Nanobody recognition of the glucose-specific EIIA component: lecture notes on a mixed charged and hydrophobic site

The most distinctive residue of this site is a strand lysine, a positive charge close to a glutamate and to a patch of valines and phenylalanines. A binder here must satisfy charge and greasy surface together. The target is the glucose-specific EIIA component of the PTS sugar-uptake system, and the binder is a nanobody. Every structure and every outcome below is a computer estimate; nothing has been measured.

Target sequence: MGLFDKLFGSKQKESQEIKIYAPLTGEIVNIEDVPDVVFSEKIVGDGVAIRPSGDTIVAPVNGTIGKIFETNHAFSIESEEGVELFVHFGIDTVELKGEGFTRLAQEGQTVKVGEPIIKFDLALLEGKAKSVLTPIVISNMDEISNLSKLNGQVVAGESVVLTLTK
Starting nanobody: DVQLVESGGGLVQAGGSLGLSCAASGTISDYNVAGWYRQAPGKQREMVATSFPDGKIKYADSAKGRFTISRDNAKNTVYLQMNSLKPEDTAVYYCNYVVYYPDLGFLSYWGQGTQVTVSS

Modelled complex:
């Protein structure tokens, strides 16, 4: 390989699998089984849901937090690879007006997988929310080449829930 | 703030038809989900028909082939045409809008409902 070929004619290109980690501990549930047509019919995007068993939502990717809704029940995050994620605790949980949620991070904050974003009181929320099933969806699916969904029990910040390529 | 008003309910004989309408007031983005649900006495509320922003439509099995959902976005109105009505269609019918707000996410709005009674 000549020096000029390295400078002008070639570039290294690697296809990379991107991993999305569980933002909360629990059990993976098919997105189609979420009791809200906005998620189950994939209007927001494709992904999975989690039936929670912990008390903290953590960053599912290395990236930058976009929006944390005023009632702290949901947030968006953009990964370093440009994957846009939407994590929405429960169903109709905006109606609780922030009860049961504590914001731990800020909009625009750069985070690594596993950093705390929102703390939640699961016992209170199970008593008041329509459902605690928590969608985790990719909102920019048109930029995704493929998507693989995992299943089973997961641990926040440790288990993979989705893999994809751009 | 969004308010929903259903109309078109009433008493009809089996085999007959009714048209329901639901007018939404207030500011609603064109990107919304609109639908019809029903609740018979002693039963859970169930989906009847849903219209998605991409133009897709979903019907409950009990409604397929008899009911048609449609929209007039210029009037912020969703319709349910109900044909070949049966006594088991007797229920209170509710319209529903799910609307996205940048600061709050998805909010679900419900009308007060309109009674449909199908006599045999």
């Amino acid at each position: 390989m000549g020096l000029f070929d390295k400078l002008f004619g070639s570039k290294q290109k690697e296809s990379q699998e991107i991993k999305i980690y569980a933002p909360l501990t629990g059990e993976i549930v098919n997105i189609e089984d979420v009791p809200d047509v906005v998620f189950s019919e994939k209007i927001v995007g494709d992904g999975v849901a989690i039936r929670p068993s912990g008390d903290t939502i953590v960053a599912p990717v290395n990236g930058t937090i976009g929006k944390i809704f005023e009632t702290n029940h949901a947030f968006s995050i953009e990964s370093e690879e440009g994957v846009e994620l939407f994590v929405h605790f429960g169903i109709d949980t905006v109606e609780l007006k922030g009860e049961g949620f504590t914001r731990l991070a800020q909009e625009g904050q750069t985070v690594k997988v596993g950093e705390p974003i929102i703390k939640f009181d699961l016992a209170l929320l199970e008593g008041k929310a329509k459902s605690v099933l928590t969608p985790i969806v990719i909102s920019n699916m048109d930029e995704i080449s493929n998507l693989s969904k995992l299943n089973g029990q997961v641990v926040a910040g440790e288990s993979v829930v989705l893999t994809l390529t751009k | 703030d969004v308010q929903l008003v259903e109309s078109g309910g009433g008493l009809v004989q089996a085999g007959g038809s009714l048209g329901l309408s639901c007018a939404a007031s207030g500011t609603i983005s064109d990107y919304n989900v609109a639908g019809w649900y029903r609740q018979a006495p002693g039963k859970q509320r169930e989906m009847v028909a849903t219209s998605f922003p991409d133009g897709k439509i979903k019907y409950a099995d009990s409604a397929k082939g008899r009911f048609t959902i449609s929209r007039d976005n210029a009037k912020n109105t969703v319709y349910l045409q109900m044909n070949s009505l049966k006594p088991e269609d007797t229920a209170v019918y509710y319209c529903n809008y799910v609307v996205y707000y940048p600061d709050l996410g998805f909010l679900s709005y419900w009308g007060q409902g309109t009674q449909v009674t199908v006599s045999s």

Residues are numbered sequentially along each chain. The lysine is target Lys67. In the starting model, binder Asp103 in CDR3 formed a salt bridge with it, while lying close to the like charge of target Glu70. Around that pair, CDR3 residues Val98, Leu104, Phe106 and Leu107 covered target Val38, Val44 and Val94. In CDR2, Phe52 packed on target Val37, Glu41 and Ile43, and Lys58 paired with Glu41. Each candidate below is compared with the parent, the best design so far.

1. The first candidate carried Y100L, in CDR3, and its predicted affinity was higher than the parent's, so it became the new parent. Tyr100 had only grazed target Phe69, and Leu100 made no lasting contact. The binder shifted instead: Val33 and Val98 now packed on Ile43 and Tyr37 on Val37, while Phe52 lost Val37 and Glu41, and Lys58 lost its salt bridge. The gain probably came from this resettling, since Leu100 itself touched little.

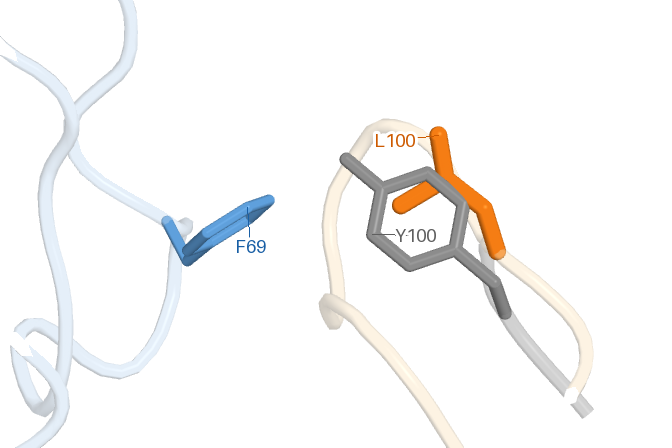
Close-up of Y100L, with the old side chain in gray, the new one in orange and target Phe69 in blue. Here and below, any dashes link polar atoms that lie close in one sampled model; the text goes by what most predictions agree on, which may be fewer bonds.

2. K58R, in CDR2, was predicted to be beneficial and was carried forward. After the earlier shift, Lys58 did little more than brush target Glu41. Arg58 used its side chain to hydrogen-bond to the backbone of Glu41. Both residues are positively charged, so the likely advantage is arginine's larger head, which has more ways to form hydrogen bonds.

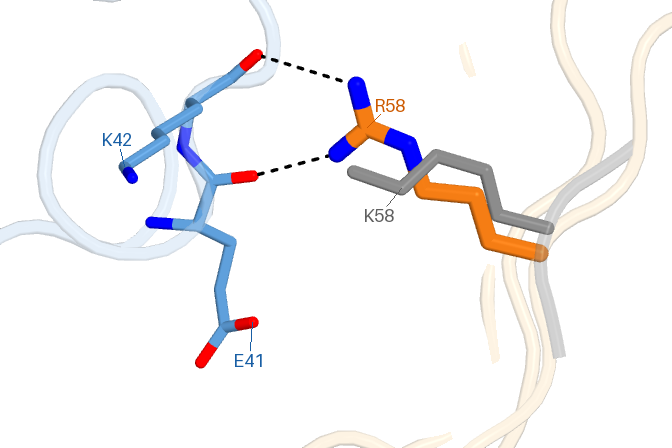
Close-up of K58R beside target Glu41 and Lys42.

3. K56R, G105P and L107G were made together, and the candidate ranked far worse; the parent stayed. Lys56 in CDR2 had formed a salt bridge with target Asp142, while Gly105 and Leu107 in CDR3 had touched Phe69 and Val94 only lightly. The model gave no trustworthy placement for the new binder. Arginine keeps the positive charge, proline stiffens a loop and glycine removes a greasy side chain, but nothing here shows which change did the harm.

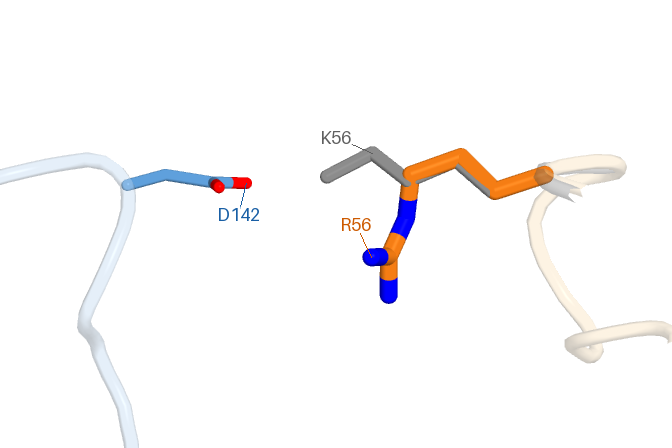
Close-up of K56R near target Asp142, with the variant laid onto the earlier design's pose.

4. V98M, in CDR3, was computed to be strongly unfavorable, and the parent was kept. Val98 had packed on target Val38 and Ile43; Met98 kept only Val38. The binder shifted, and Val33 lost Ile43 while Tyr37 lost Val37. Arg58 exchanged its backbone hydrogen bond for a salt bridge with Glu41, and Phe52 regained contact with Glu41, yet these did not compensate. Methionine's longer side chain probably fitted this spot less well than compact valine.

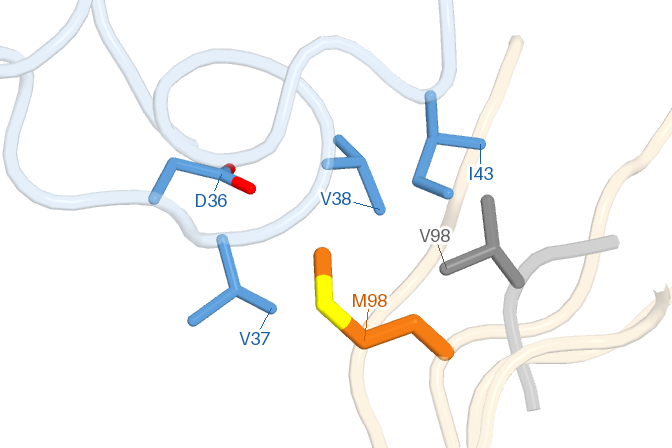
Close-up of V98M with target Asp36, Val37, Val38 and Ile43.

5. L104Y, in CDR3, was predicted to be neutral, so the parent did not change. Leu104 had packed on target Glu70 and Val94, and Tyr104 kept only Val94. A tyrosine ring is still largely hydrophobic, which may be why it could stand in for leucine against that valine.

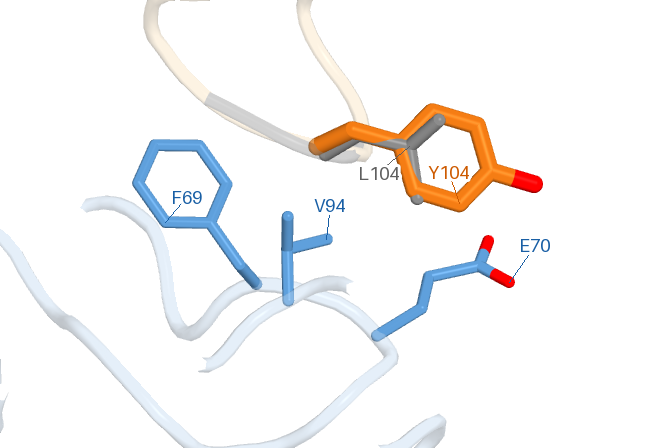
Close-up of L104Y with target Phe69, Glu70 and Val94.

6. F106L, in CDR3, was predicted to weaken binding severely and was not kept. Phe106 had packed on target Val38, Val44 and Phe86, whereas Leu106 held only Val38, in a shifted arrangement. Both side chains are hydrophobic, so greasiness alone was not enough; the lost contact with Phe86 is a plausible cause.

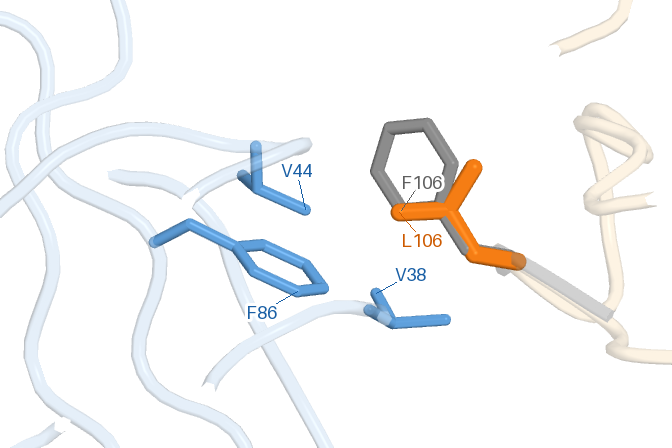
Close-up of F106L with target Val38, Val44 and Phe86.

7. V98L returned to the CDR3 position of the fourth candidate, and its predicted affinity was lower than the parent's, though the drop was smaller than with methionine. Leu98 again kept Val38 and lost Ile43. Nearby, Phe106 lost Val38 and Val44. Two new hydrogen bonds, from the backbone of Met47 to Glu41 and from the backbone of Pro102 to Lys67, did not make up the difference. Once more, a side chain bulkier than valine appeared to suit the spot poorly. The parent stayed.

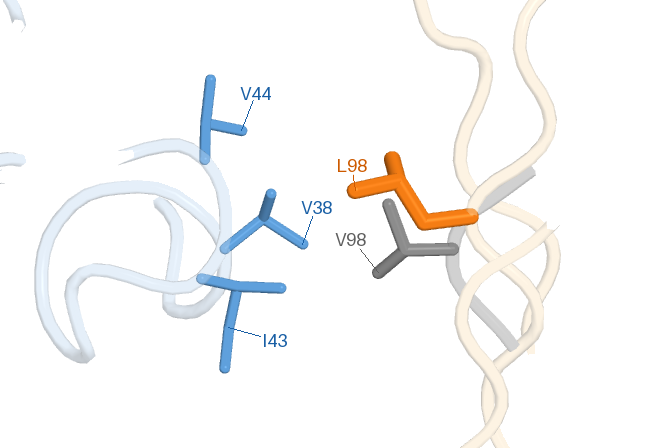
Close-up of V98L with target Val38, Ile43 and Val44.

8. V33E, in CDR1, was predicted to be highly deleterious, and the parent stood. Val33 had packed on target Ile43. With Glu33, the model found no dependable placement. The likely reason is that a negative charge is a poor partner for a hydrophobic isoleucine.

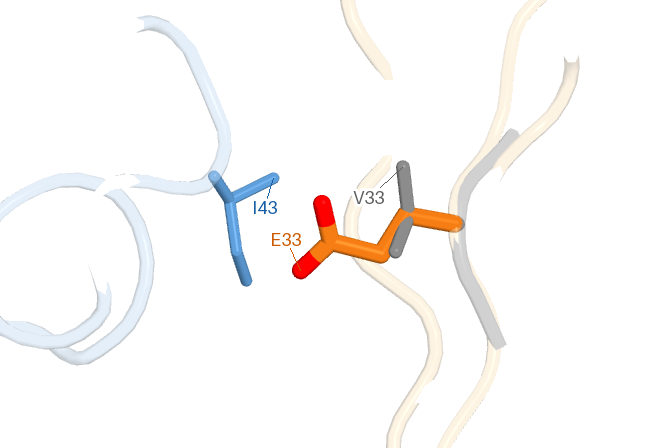
Close-up of V33E near target Ile43, with the variant laid onto the earlier design's pose.

9. G105Y, in CDR3, ranked level with the parent and was not carried forward. Gly105 had scarcely met target Phe69, and Tyr105 packed against it. The binder also shifted: Leu104 reached Phe86 and Phe106 reached Phe39, but Asp103 lost both its salt bridge with Lys67 and its backbone hydrogen bond with Glu70, while moving away from Glu70's like charge. New aromatic contact may have offset the lost polar ones.

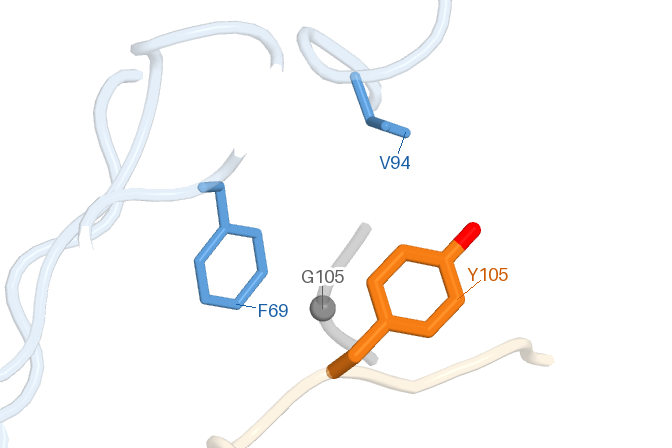
Close-up of G105Y with target Phe69 and Val94.

10. P102E, in CDR3, was predicted to be neutral, leaving the parent in place. Pro102 had made only slight contact with target Lys67 and Phe69, and Glu102 did no more. An added negative charge near a lysine might look promising, but no salt bridge formed in the model, which probably explains the flat result.

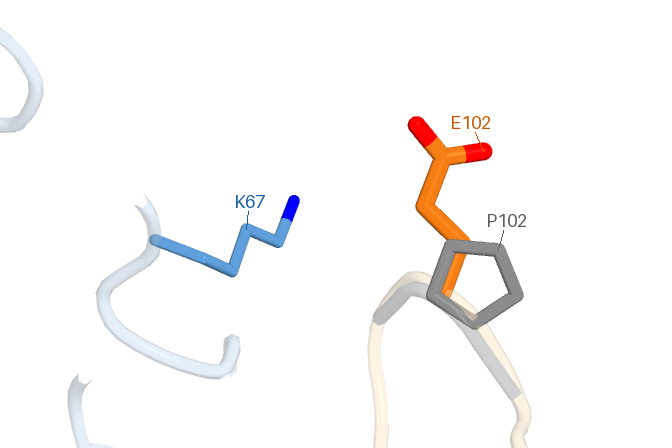
Close-up of P102E near target Lys67.

11. K56S, R58I and L104Y were combined, and the candidate was predicted to bind far more weakly; the parent was retained. Ser56 lost the salt bridge with target Asp142, and Ile58 lost the hydrogen bond to the backbone of Glu41. Tyr104 did well by comparison, hydrogen-bonding to Glu70 and packing on Glu70, Thr71 and Val94. Since L104Y alone had been neutral, suspicion falls on the two CDR2 mutations, which removed positive charges, or on the combination. Their separate shares are unknown.

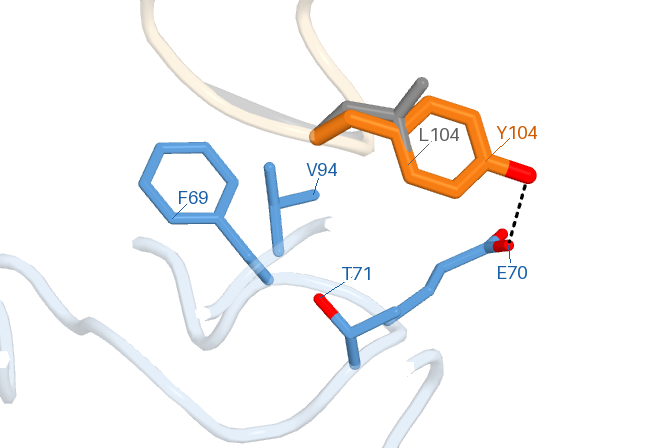
Close-up of L104Y with target Phe69, Glu70, Thr71 and Val94.

12. L100M, F106P and S108T, all in CDR3, were predicted together to strengthen binding, and this candidate became the new parent. Met100 packed on target Val44, which Leu100 had not touched. Pro106 gave up Val44 but kept Val38 and Phe86. Thr108 hydrogen-bonded to Asp36, where Ser108 had only skimmed Val37 and Val38. Methionine's long, greasy side chain plausibly took over at Val44, but the three contributions cannot be separated.

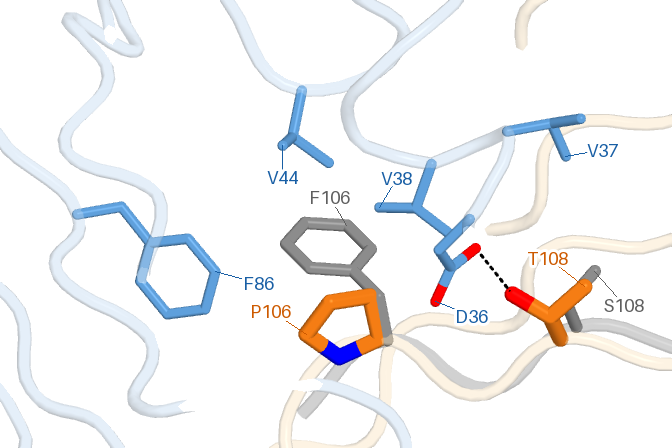
Close-up of F106P and S108T with target Asp36, Val37, Val38, Val44 and Phe86.

13. D103R, in CDR3, was computed to be strongly unfavorable, so the parent held. Asp103 had formed a salt bridge with target Lys67 and a backbone-to-backbone hydrogen bond with Glu70, and had packed on Glu70 despite the like charge. Arg103 left no reliable placement. Putting a positive charge opposite a lysine probably brought repulsion in place of attraction.

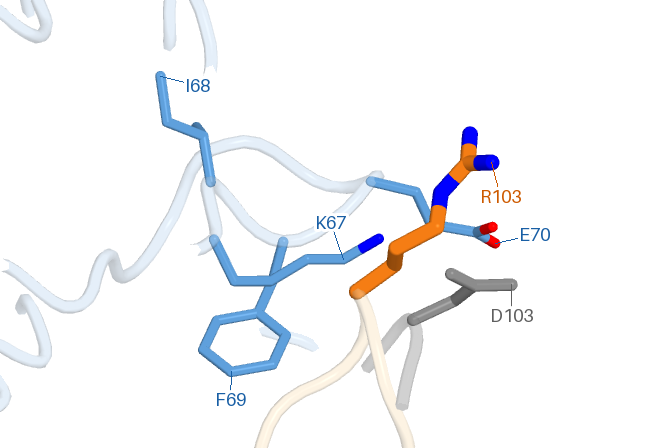
Close-up of D103R near target Lys67, Ile68, Phe69 and Glu70, with the variant laid onto the earlier design's pose.

14. P102S, D103V and L104I were made together in CDR3, and the candidate ranked far worse than the parent, which was kept. Ser102 made no lasting contact, Val103 merely grazed target Ser76, and Ile104 moved from Glu70 and Val94 to Lys67. Valine carries no charge to pair with Lys67, a likely part of the loss, though the other two mutations may have contributed.

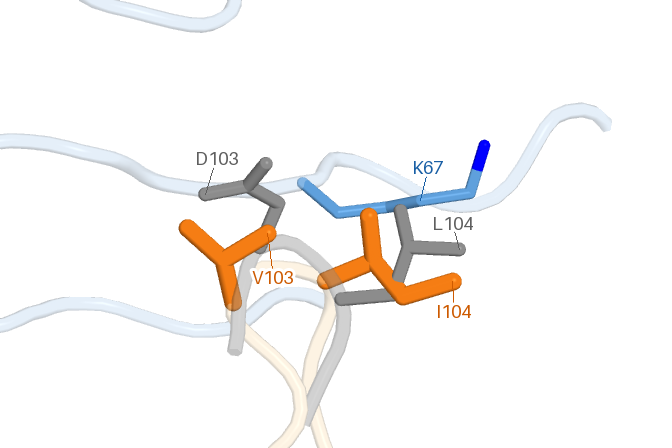
Close-up of L104I and D103V near target Lys67, with the old binder laid onto the new pose.

15. F52M and R58S in CDR2 and D103T in CDR3 formed one candidate, predicted to be severely deleterious, and the parent again stayed. Phe52 had packed on target Ile43, Arg58 had hydrogen-bonded to the backbone of Glu41, and Asp103 had held Lys67 and Glu70. None of the replacements could be placed with confidence. Two charged side chains were lost at once, a plausible cause, but the mutations cannot be judged singly.

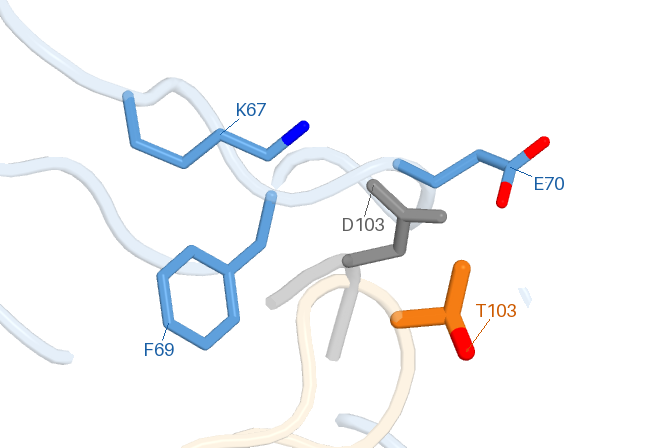
Close-up of D103T near target Lys67, Phe69 and Glu70.

The best design overall was therefore the twelfth candidate, which differs from the start by K58R, Y100M, F106P and S108T. It ranked far better than the starting nanobody.

Final nanobody: DVQLVESGGGLVQAGGSLGLSCAASGTISDYNVAGWYRQAPGKQREMVATSFPDGKIRYADSAKGRFTISRDNAKNTVYLQMNSLKPEDTAVYYCNYVVMYPDLGPLTYWGQGTQVTVSS

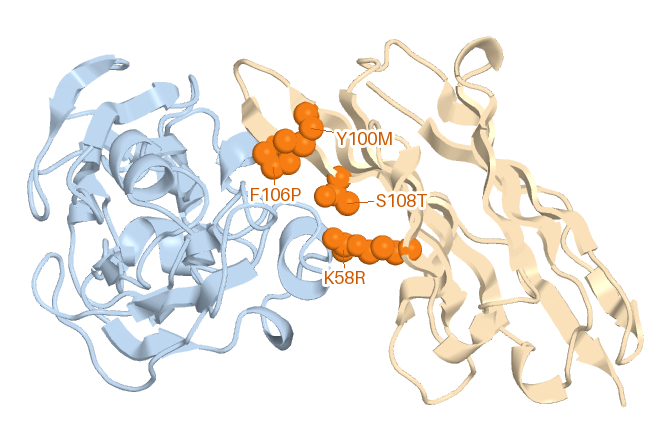
The whole final complex, with the target in pale blue, the binder in pale orange and the side chains that differ from the start as orange spheres.

What does this target want from a binder? The predictions favor a negative charge at 103, facing Lys67. Arginine there was predicted to be very harmful, and valine and threonine appeared only in failing groups. The salt bridge may not be indispensable, however, since G105Y lost it and still ranked level. At 58, the predictions favor arginine, whose side chain can reach the backbone of Glu41; isoleucine and serine there fared badly, but only in company.

The hydrophobic positions call for fit as well as greasiness. Compact valine was favored at 98, against Val38 and Ile43, over both leucine and methionine. At 33, against Ile43, valine was favored and a negative charge is best avoided. At 106, contact with both Val38 and Phe86 seems worth keeping: proline kept it within a successful trio, while leucine alone did not. Position 104 accepted leucine or tyrosine over Val94. Methionine at 100 and threonine at 108 look promising for Val44 and Asp36, though neither was tested alone.

Some positions were forgiving: 102 tolerated glutamate and 105 tolerated tyrosine. The evidence at 52, 56 and 107 comes only from failing groups, so caution is wiser there than a rule.